Interviewer: An arginine on one strand of this target, the DUF5680 domain-containing protein from Faecalibacillus intestinalis, meets both acidic and aromatic side chains of a 94-residue minibinder.

The target sequence is MSELACFLVKAKKATYANKTNKVNSSRKESHDYSYQENNYTYLDSFFGAENFSGQEIVYKDEKPCWSMNYYGRVIEENFNGDFLKEALLQVDEELPFRGPLFYQKGEYLYLLRIQGKIDFFQGVEEIYYQTYKVYEGFIQGGIVK

The starting binder is DREERVREELEEGAEFLEEEGLFDSIYKIKTGYAFYNEERDQKLVLFISEEGDDYYYVFHYIKNDRIVRKIKIRDDDLEKFREGLEEIYEAVKR

Structure prediction before any mutation:
């Protein structure tokens, strides 16, 4: 479990949120990212931009062992995609899913609530601009056997 | 030392809010707390903001997808911090 959380943090900081390690689409019009370290491989694949749907999966020794599904949507025009990426870069081993419990910069506030743990969880992330919610995302996942 | 005292005051404030039983879940990290009441659609974020050489206690109270209270208090103004806790308590209870 801690080994998986450590790998997830590295992978998430090395892919979408850091605008690196993009790979060829695995499905028509998907956006794909990959990261590999030792016997672990991380894949992230999603569709869309303002409304998006995707999945992360981790392989250990070439066998799938963990997954997270997600759906996100921009609600208001003041959404800032760079702010979301900054929040996602704050991921750590105690909360290795998306961003931190909260993150504030300027007039933007990111919140994340997770129910469960790395082996089975669900959660919601939100972004507020000034006083209004401008983005929400939903996640769920856990161990794959 | 100053950072440690600020964290202790934040913790005491969070314990006050927790003991009032207004939230169904509470999450903690080094710099703050997030409180939730899902049935009433209430969220409260209470944390320390470090800005240059200054520390601030910050409250964001969110209801029905809108931040309805924002309170920011310098760490040396404990009277205002306690007034802020009471203000948040009354707003959440209402």
């Amino acid at each position: 479990m801690s080994e998986l959380a450590c790998f997830l943090v590295k992978a998430k900081k090395a892919t979408y949120a850091n605008k690196t390690n993009k790979v060829n689409s695995s499905r028509k019009e998907s956006h794909d990212y990959s990261y590999q370290e030792n016997n672990y491989t991380y894949l992230d694949s999603f569709f869309g931009a303002e409304n998006f749907s995707g999945q992360e999966i981790v392989y250990k020794d070439e066998k799938p062992c963990w997954s997270m599904n997600y759906y996100g949507r921009v609600i208001e025009e003041n959404f800032n995609g760079d702010f979301l990426k900054e929040a996602l870069l704050q991921v750590d081993e105690e909360l290795p899913f998306r961003g931190p419990l909260f993150y504030q910069k300027g007039e933007y506030l990111y919140l994340l609530r997770i129910q469960g743990k790395i082996d089975f969880f669900q959660g919601v992330e939100e972004i507020y601009y000034q006083t209004y919610k401008v983005y929400e995302g939903f996640i769920q996942g856990g161990i794959v056997k | 030392d100053r950072e440690e005292r600020v964290r202790e005051e934040l913790e005491e404030g969070a314990e006050f809010l927790e003991e009032e039983g207004l939230f169904d879940s509470i999450y903690k990290i080094k710099t703050g707390y997030a409180f939730y009441n899902e049935e009433r659609d209430q969220k409260l974020v209470l944390f320390i903001s470090e800005e240059g050489d200054d520390y601030y206690y910050v409250f964001h109270y969110i209801k029905n997808d809108r931040i309805v209270r924002k309170i920011k208090i310098r760490d040396d103004d404990l009277e205002k911090f306690r007034e802020g806790l009471e203000e948040i308590y009354e707003a959440v209870k209402r």

How do they fit together?

Designer: That arginine is the target's Arg113. The binder's sheet also covers a hydrophobic patch around target Phe102, and one binder strand pairs with the backbone of target Thr131. All structures and binding effects here are computed, not measured, and may be mistaken. Each variant is compared with the parent, the best design so far.

Interviewer: What does Y27G+E38Y do to the strength of the complex?

Designer: Nothing notable is predicted. Glycine gives up binder Tyr27's packing and hydrogen bonds around target Arg113, while Tyr38 trades a salt bridge for packing against that arginine. The new ring may compensate for the lost one. The parent stays.

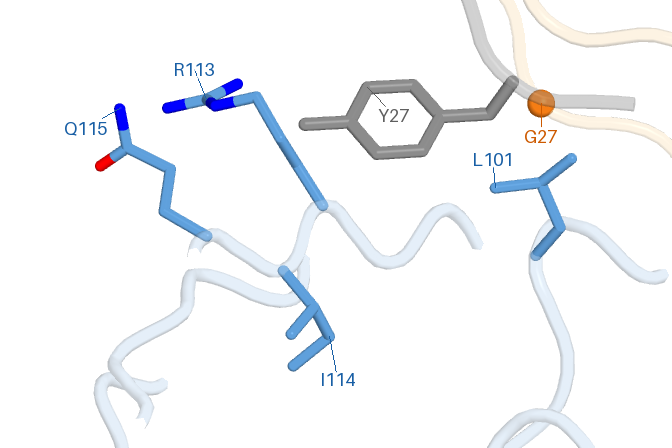
Y27G near target Leu101, Arg113 and Ile114, with the old side chain gray, the new one orange and target residues blue. Dashes in these pictures mark polar contacts in a single prediction; some don't hold up in repeat predictions, and the text doesn't count them.

Interviewer: Is Y33F+I62V+D65R worth it?

Designer: Not for binding; no change is expected, so we pass. Binder Phe33 makes no lasting contact, and Val62 still rests on target Tyr128. Arg65 replaces a salt bridge to target Lys133 with a like-charge pairing, perhaps offset by a new backbone hydrogen bond there.

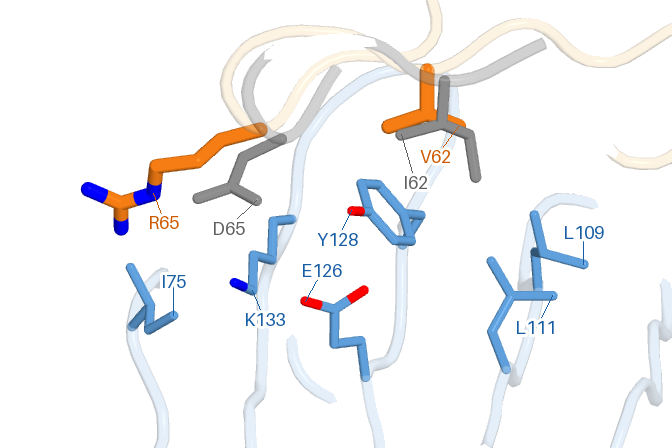
D65R and I62V with target Glu126, Tyr128 and Lys133.

Interviewer: Does K28Y+Y33I+I67L improve on the parent?

Designer: No, predicted binding declines. Binder positions 28 and 33 only graze the target to begin with. Leu67 keeps the backbone pairing with target Thr131 but loses target Tyr128, and binder Tyr27 lets go of Arg113. Either loss could matter.

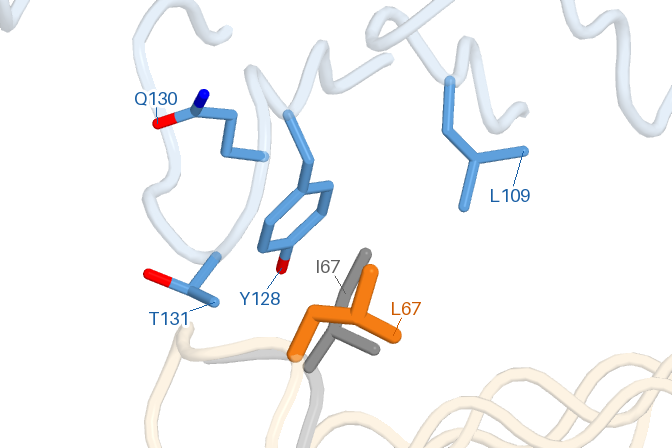
I67L beside target Tyr128 and Thr131.

Interviewer: D41G: keep or toss?

Designer: Either; modelled binding is unaffected, so Asp41 stays. Neither residue makes lasting contact with the target from this spot on the binder's third strand.

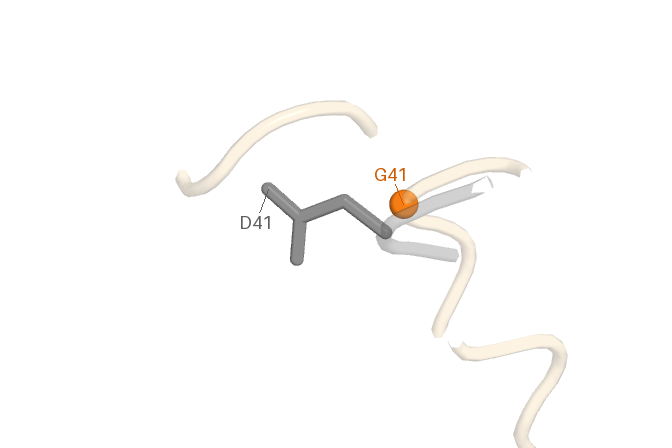
D41G, with no target residue close enough to draw.

Interviewer: What is the impact of I67V?

Designer: Predicted binding strength increases, making this the new parent. Binder Val67 retains the packing on target Tyr128 and Thr131 and the backbone pairing. Valine suits strands and may fit more comfortably, but the contacts don't explain the gain: some polar bonds to Arg113 actually disappear.

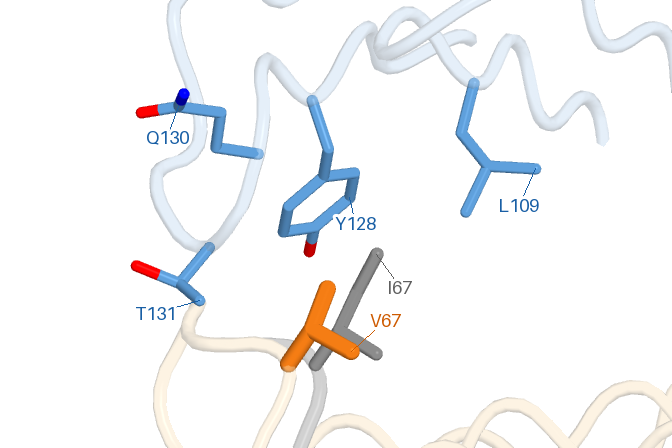
I67V beside target Tyr128 and Thr131.

Interviewer: Give me a call on E38W+R66S+V67N.

Designer: Cut; modelled binding worsens sharply. Binder Trp38 packs against target Arg113 without the salt bridge, Ser66 loses target Tyr132, and Asn67 loses both packing and backbone pairing. Asparagine is polar and a poorer strand former, so it may loosen this edge, though it isn't tested alone.

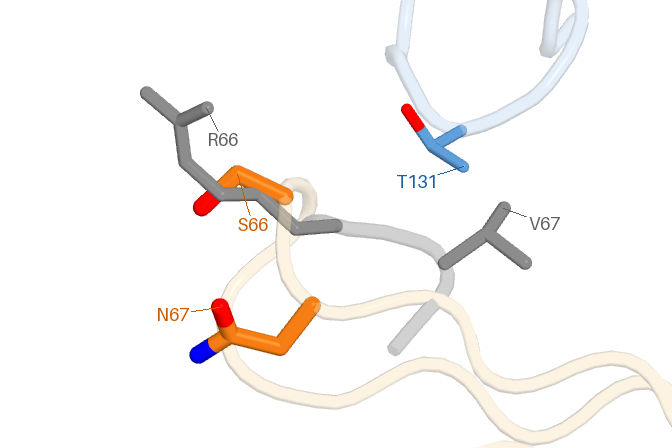
V67N and R66S near target Thr131, with the old binder laid onto the new pose.

Interviewer: What does E38R+H60S+V67Y do to the complex?

Designer: It weakens it greatly in the prediction, leaving no reliable binding arrangement to inspect. Plausibly, binder Arg38 repels target Arg113, Ser60 is too small to cover target Phe102 and Leu109 as histidine does, and Tyr67 crowds the strand edge.

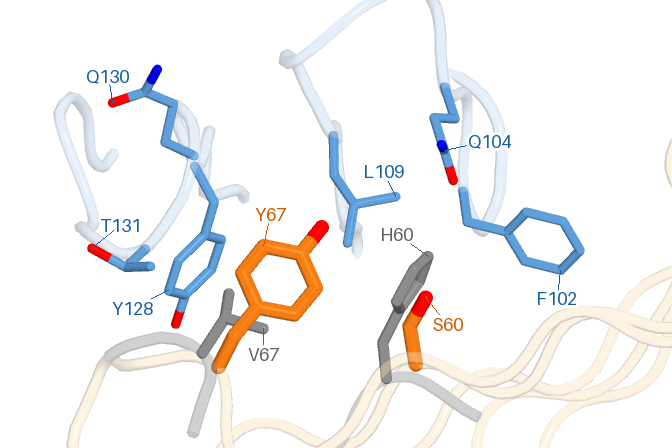
V67Y and H60S with target Phe102, Gln104, Leu109, Tyr128 and Thr131.

Interviewer: Would Y36L+E38I+V67L be worthwhile?

Designer: Probably not; binding is predicted to fall steeply, and again the binder can't be placed with confidence. It gives up a ring and an acid that both engage target Arg113. Leucine at 67 also appeared in an earlier weaker variant, but never by itself.

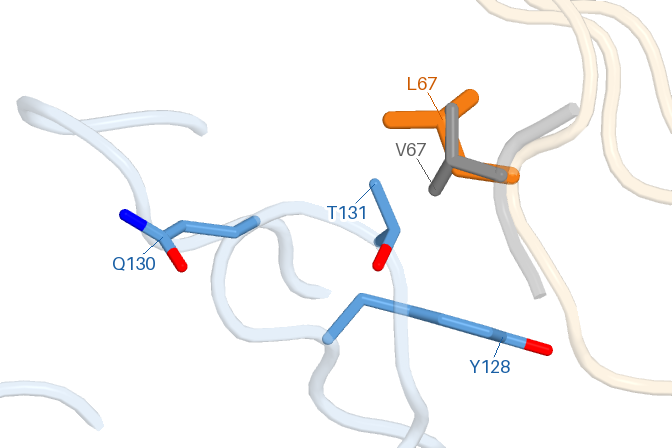
V67L near target Tyr128, Gln130 and Thr131.

Interviewer: Does S49K bind better than the parent?

Designer: No, computed binding declines a great deal. Binder Lys49 reaches target Gln104, which serine doesn't, hydrogen-bonding to its side chain and backbone. Elsewhere, binder Asp65 loses a backbone bond to target Lys133. These contacts hardly account for so large a drop.

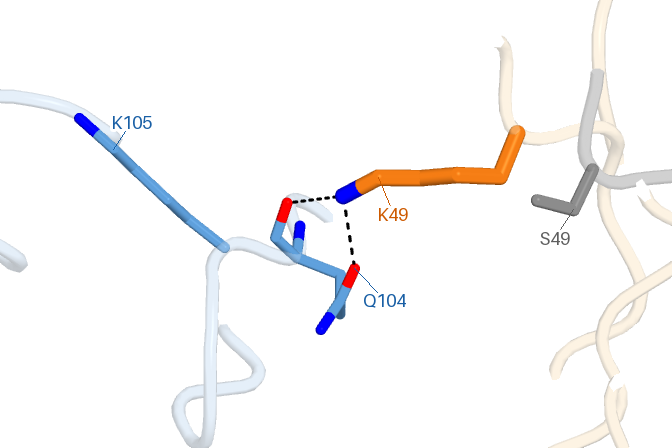
S49K beside target Gln104 and Lys105.

Interviewer: Keep or toss Y36E+D65E?

Designer: Toss; predicted binding is much worse. Binder Glu36 gains a salt bridge to target Arg113, and Glu65 keeps the one to target Lys133 while losing the backbone bond. Hydrogen bonds from binder Tyr27 to target Ile114 and binder Lys43 to target Tyr128 also vanish.

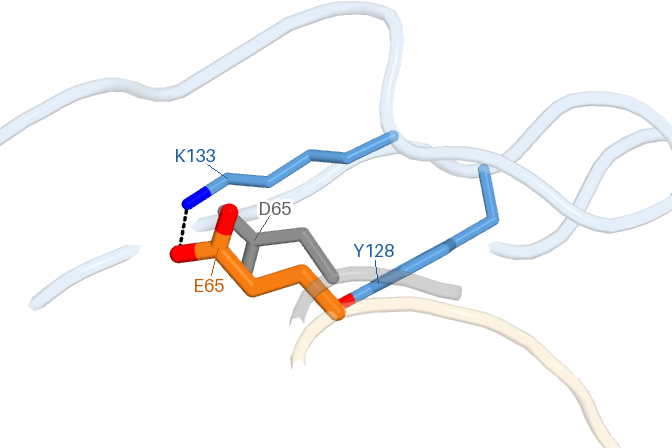
D65E, from Y36E+D65E, near target Tyr128 and Lys133.

Interviewer: And the impact of D65E alone?

Designer: Binding strength is predicted to be unaffected, so the parent stands. The Lys133 salt bridge survives, and binder Lys43 again loses its bond to Tyr128. That points to Y36E, alone or in combination, for the previous drop. A salt bridge may be a poor substitute for a broad ring against Arg113.

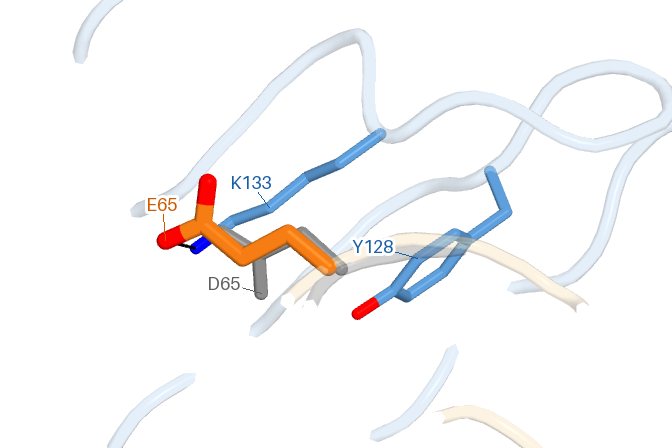
D65E alone near target Tyr128 and Lys133.

Interviewer: Your call on A34V+E38D+H60Y?

Designer: Keep; modelled binding improves, and this becomes the parent. Binder Val34 reaches target Leu111, which alanine doesn't. Asp38 preserves the Arg113 salt bridge, and binder Ser25 and Tyr27 regain hydrogen bonds to that arginine. Tyr60 covers target Phe102 and Leu109. Fuller hydrophobic packing may help, but the credit can't be divided.

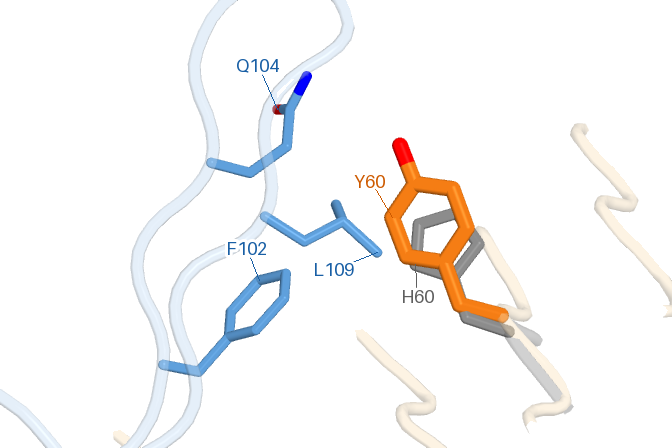
H60Y with target Phe102, Gln104 and Leu109.

Interviewer: What does Y36F+Y60L+R66L do to binding?

Designer: It is predicted to weaken it severely. Each new side chain packs where its predecessor did, though binder Val67 loses target Tyr128. Stripping away polar groups and a ring may spoil the fit, but the contacts leave the size of the loss unexplained.

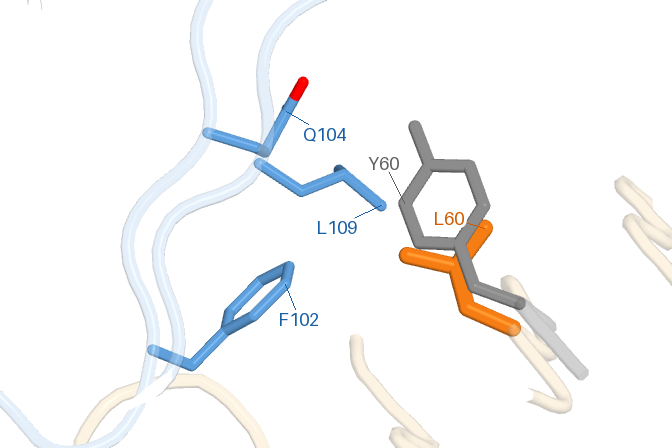
Y60L with target Phe102, Gln104 and Leu109.

Interviewer: Is I29S+S49K worth it?

Designer: Probably, yes. A gain is predicted, and it becomes the parent. Binder Ser29 largely withdraws from target Leu101 and Phe102, while Lys49 again bonds to Gln104. Binder Val34, Val45 and Phe47 gain packing on target Phe102, Leu111 and Gln104, respectively, so perhaps the sheet settles closer. S49K alone fared badly in an earlier parent, so its effect seems to depend on its surroundings.

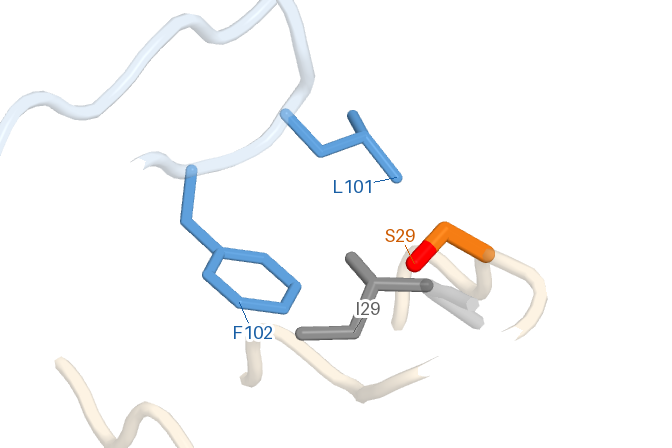
I29S near target Leu101 and Phe102.

Interviewer: Is L10V+Y27E an improvement?

Designer: No, predicted binding declines sharply. Binder position 10 lies in the helix, off the interface. Glu27 still touches target Leu101 but loses Arg113 despite its opposite charge, and binder Val34 loses Leu111. Glycine at 27 was tolerated alongside Tyr38, so the missing ring may not be the whole story; L10V could also disturb the fold.

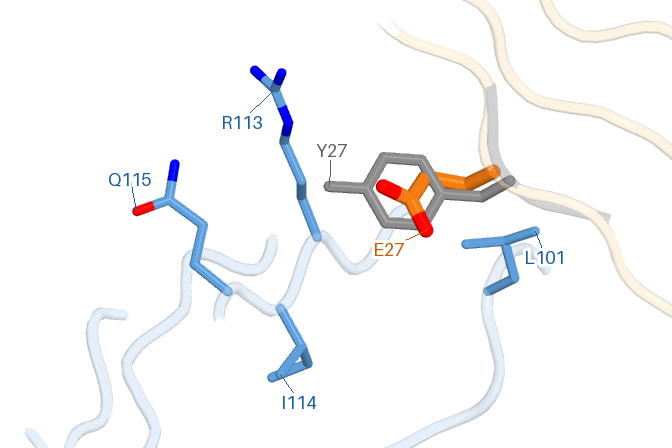
Y27E near target Leu101 and Arg113.

Interviewer: Y60H+R69E: keep or toss?

Designer: Either; expected binding is level, and the parent remains. Binder His60 packs against target Gln104 and Leu109 without the hydrogen bond Tyr60 makes to Gln104 in this parent. Position 69 stays clear of the target. Either ring seems acceptable at 60.

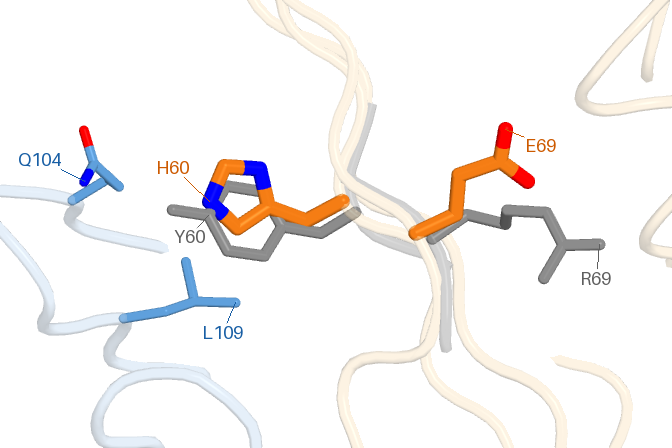
Y60H and R69E, with target Gln104 and Leu109.

Interviewer: Which design comes out best?

Designer: The one carrying I29S+A34V+E38D+S49K+H60Y+I67V. It is predicted to bind far better than the start, with a confidently modelled interface.

Its sequence is DREERVREELEEGAEFLEEEGLFDSIYKSKTGYVFYNDERDQKLVLFIKEEGDDYYYVFYYIKNDRVVRKIKIRDDDLEKFREGLEEIYEAVKR

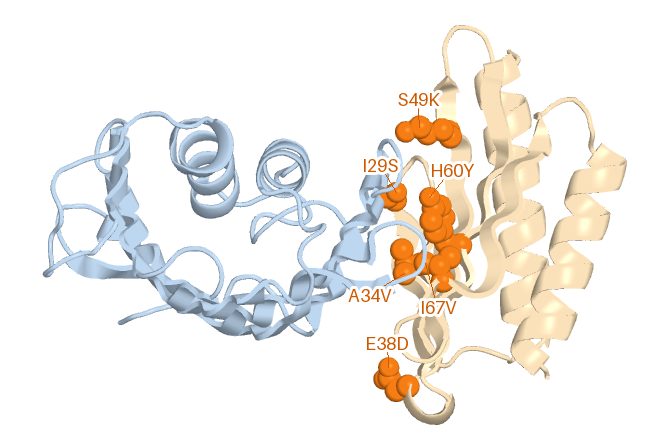
The final complex, with the target pale blue, the binder pale orange and side chains that differ from the start as orange spheres.

Interviewer: So what does this target want from a binder?

Designer: The predictions favor surrounding target Arg113 with tyrosines at binder positions 27 and 36 and an acid at 38. Over target Phe102, Leu109 and Leu111, they favor Val34, Val45, Phe47 and a ring at 60. At the strand edge, compact, beta-branched Val67 packs against target Tyr128 and pairs with Thr131, supported by binder Lys43 bridging to target Glu126.

They argue against acids in place of those tyrosines, and against leucine, asparagine or tyrosine at 67, though all that evidence comes from combined substitutions. Binder position 65 is forgiving, while Lys49 is favored only in the later design with Ser29. An extra hydrogen bond or salt bridge does not by itself promise better predicted binding.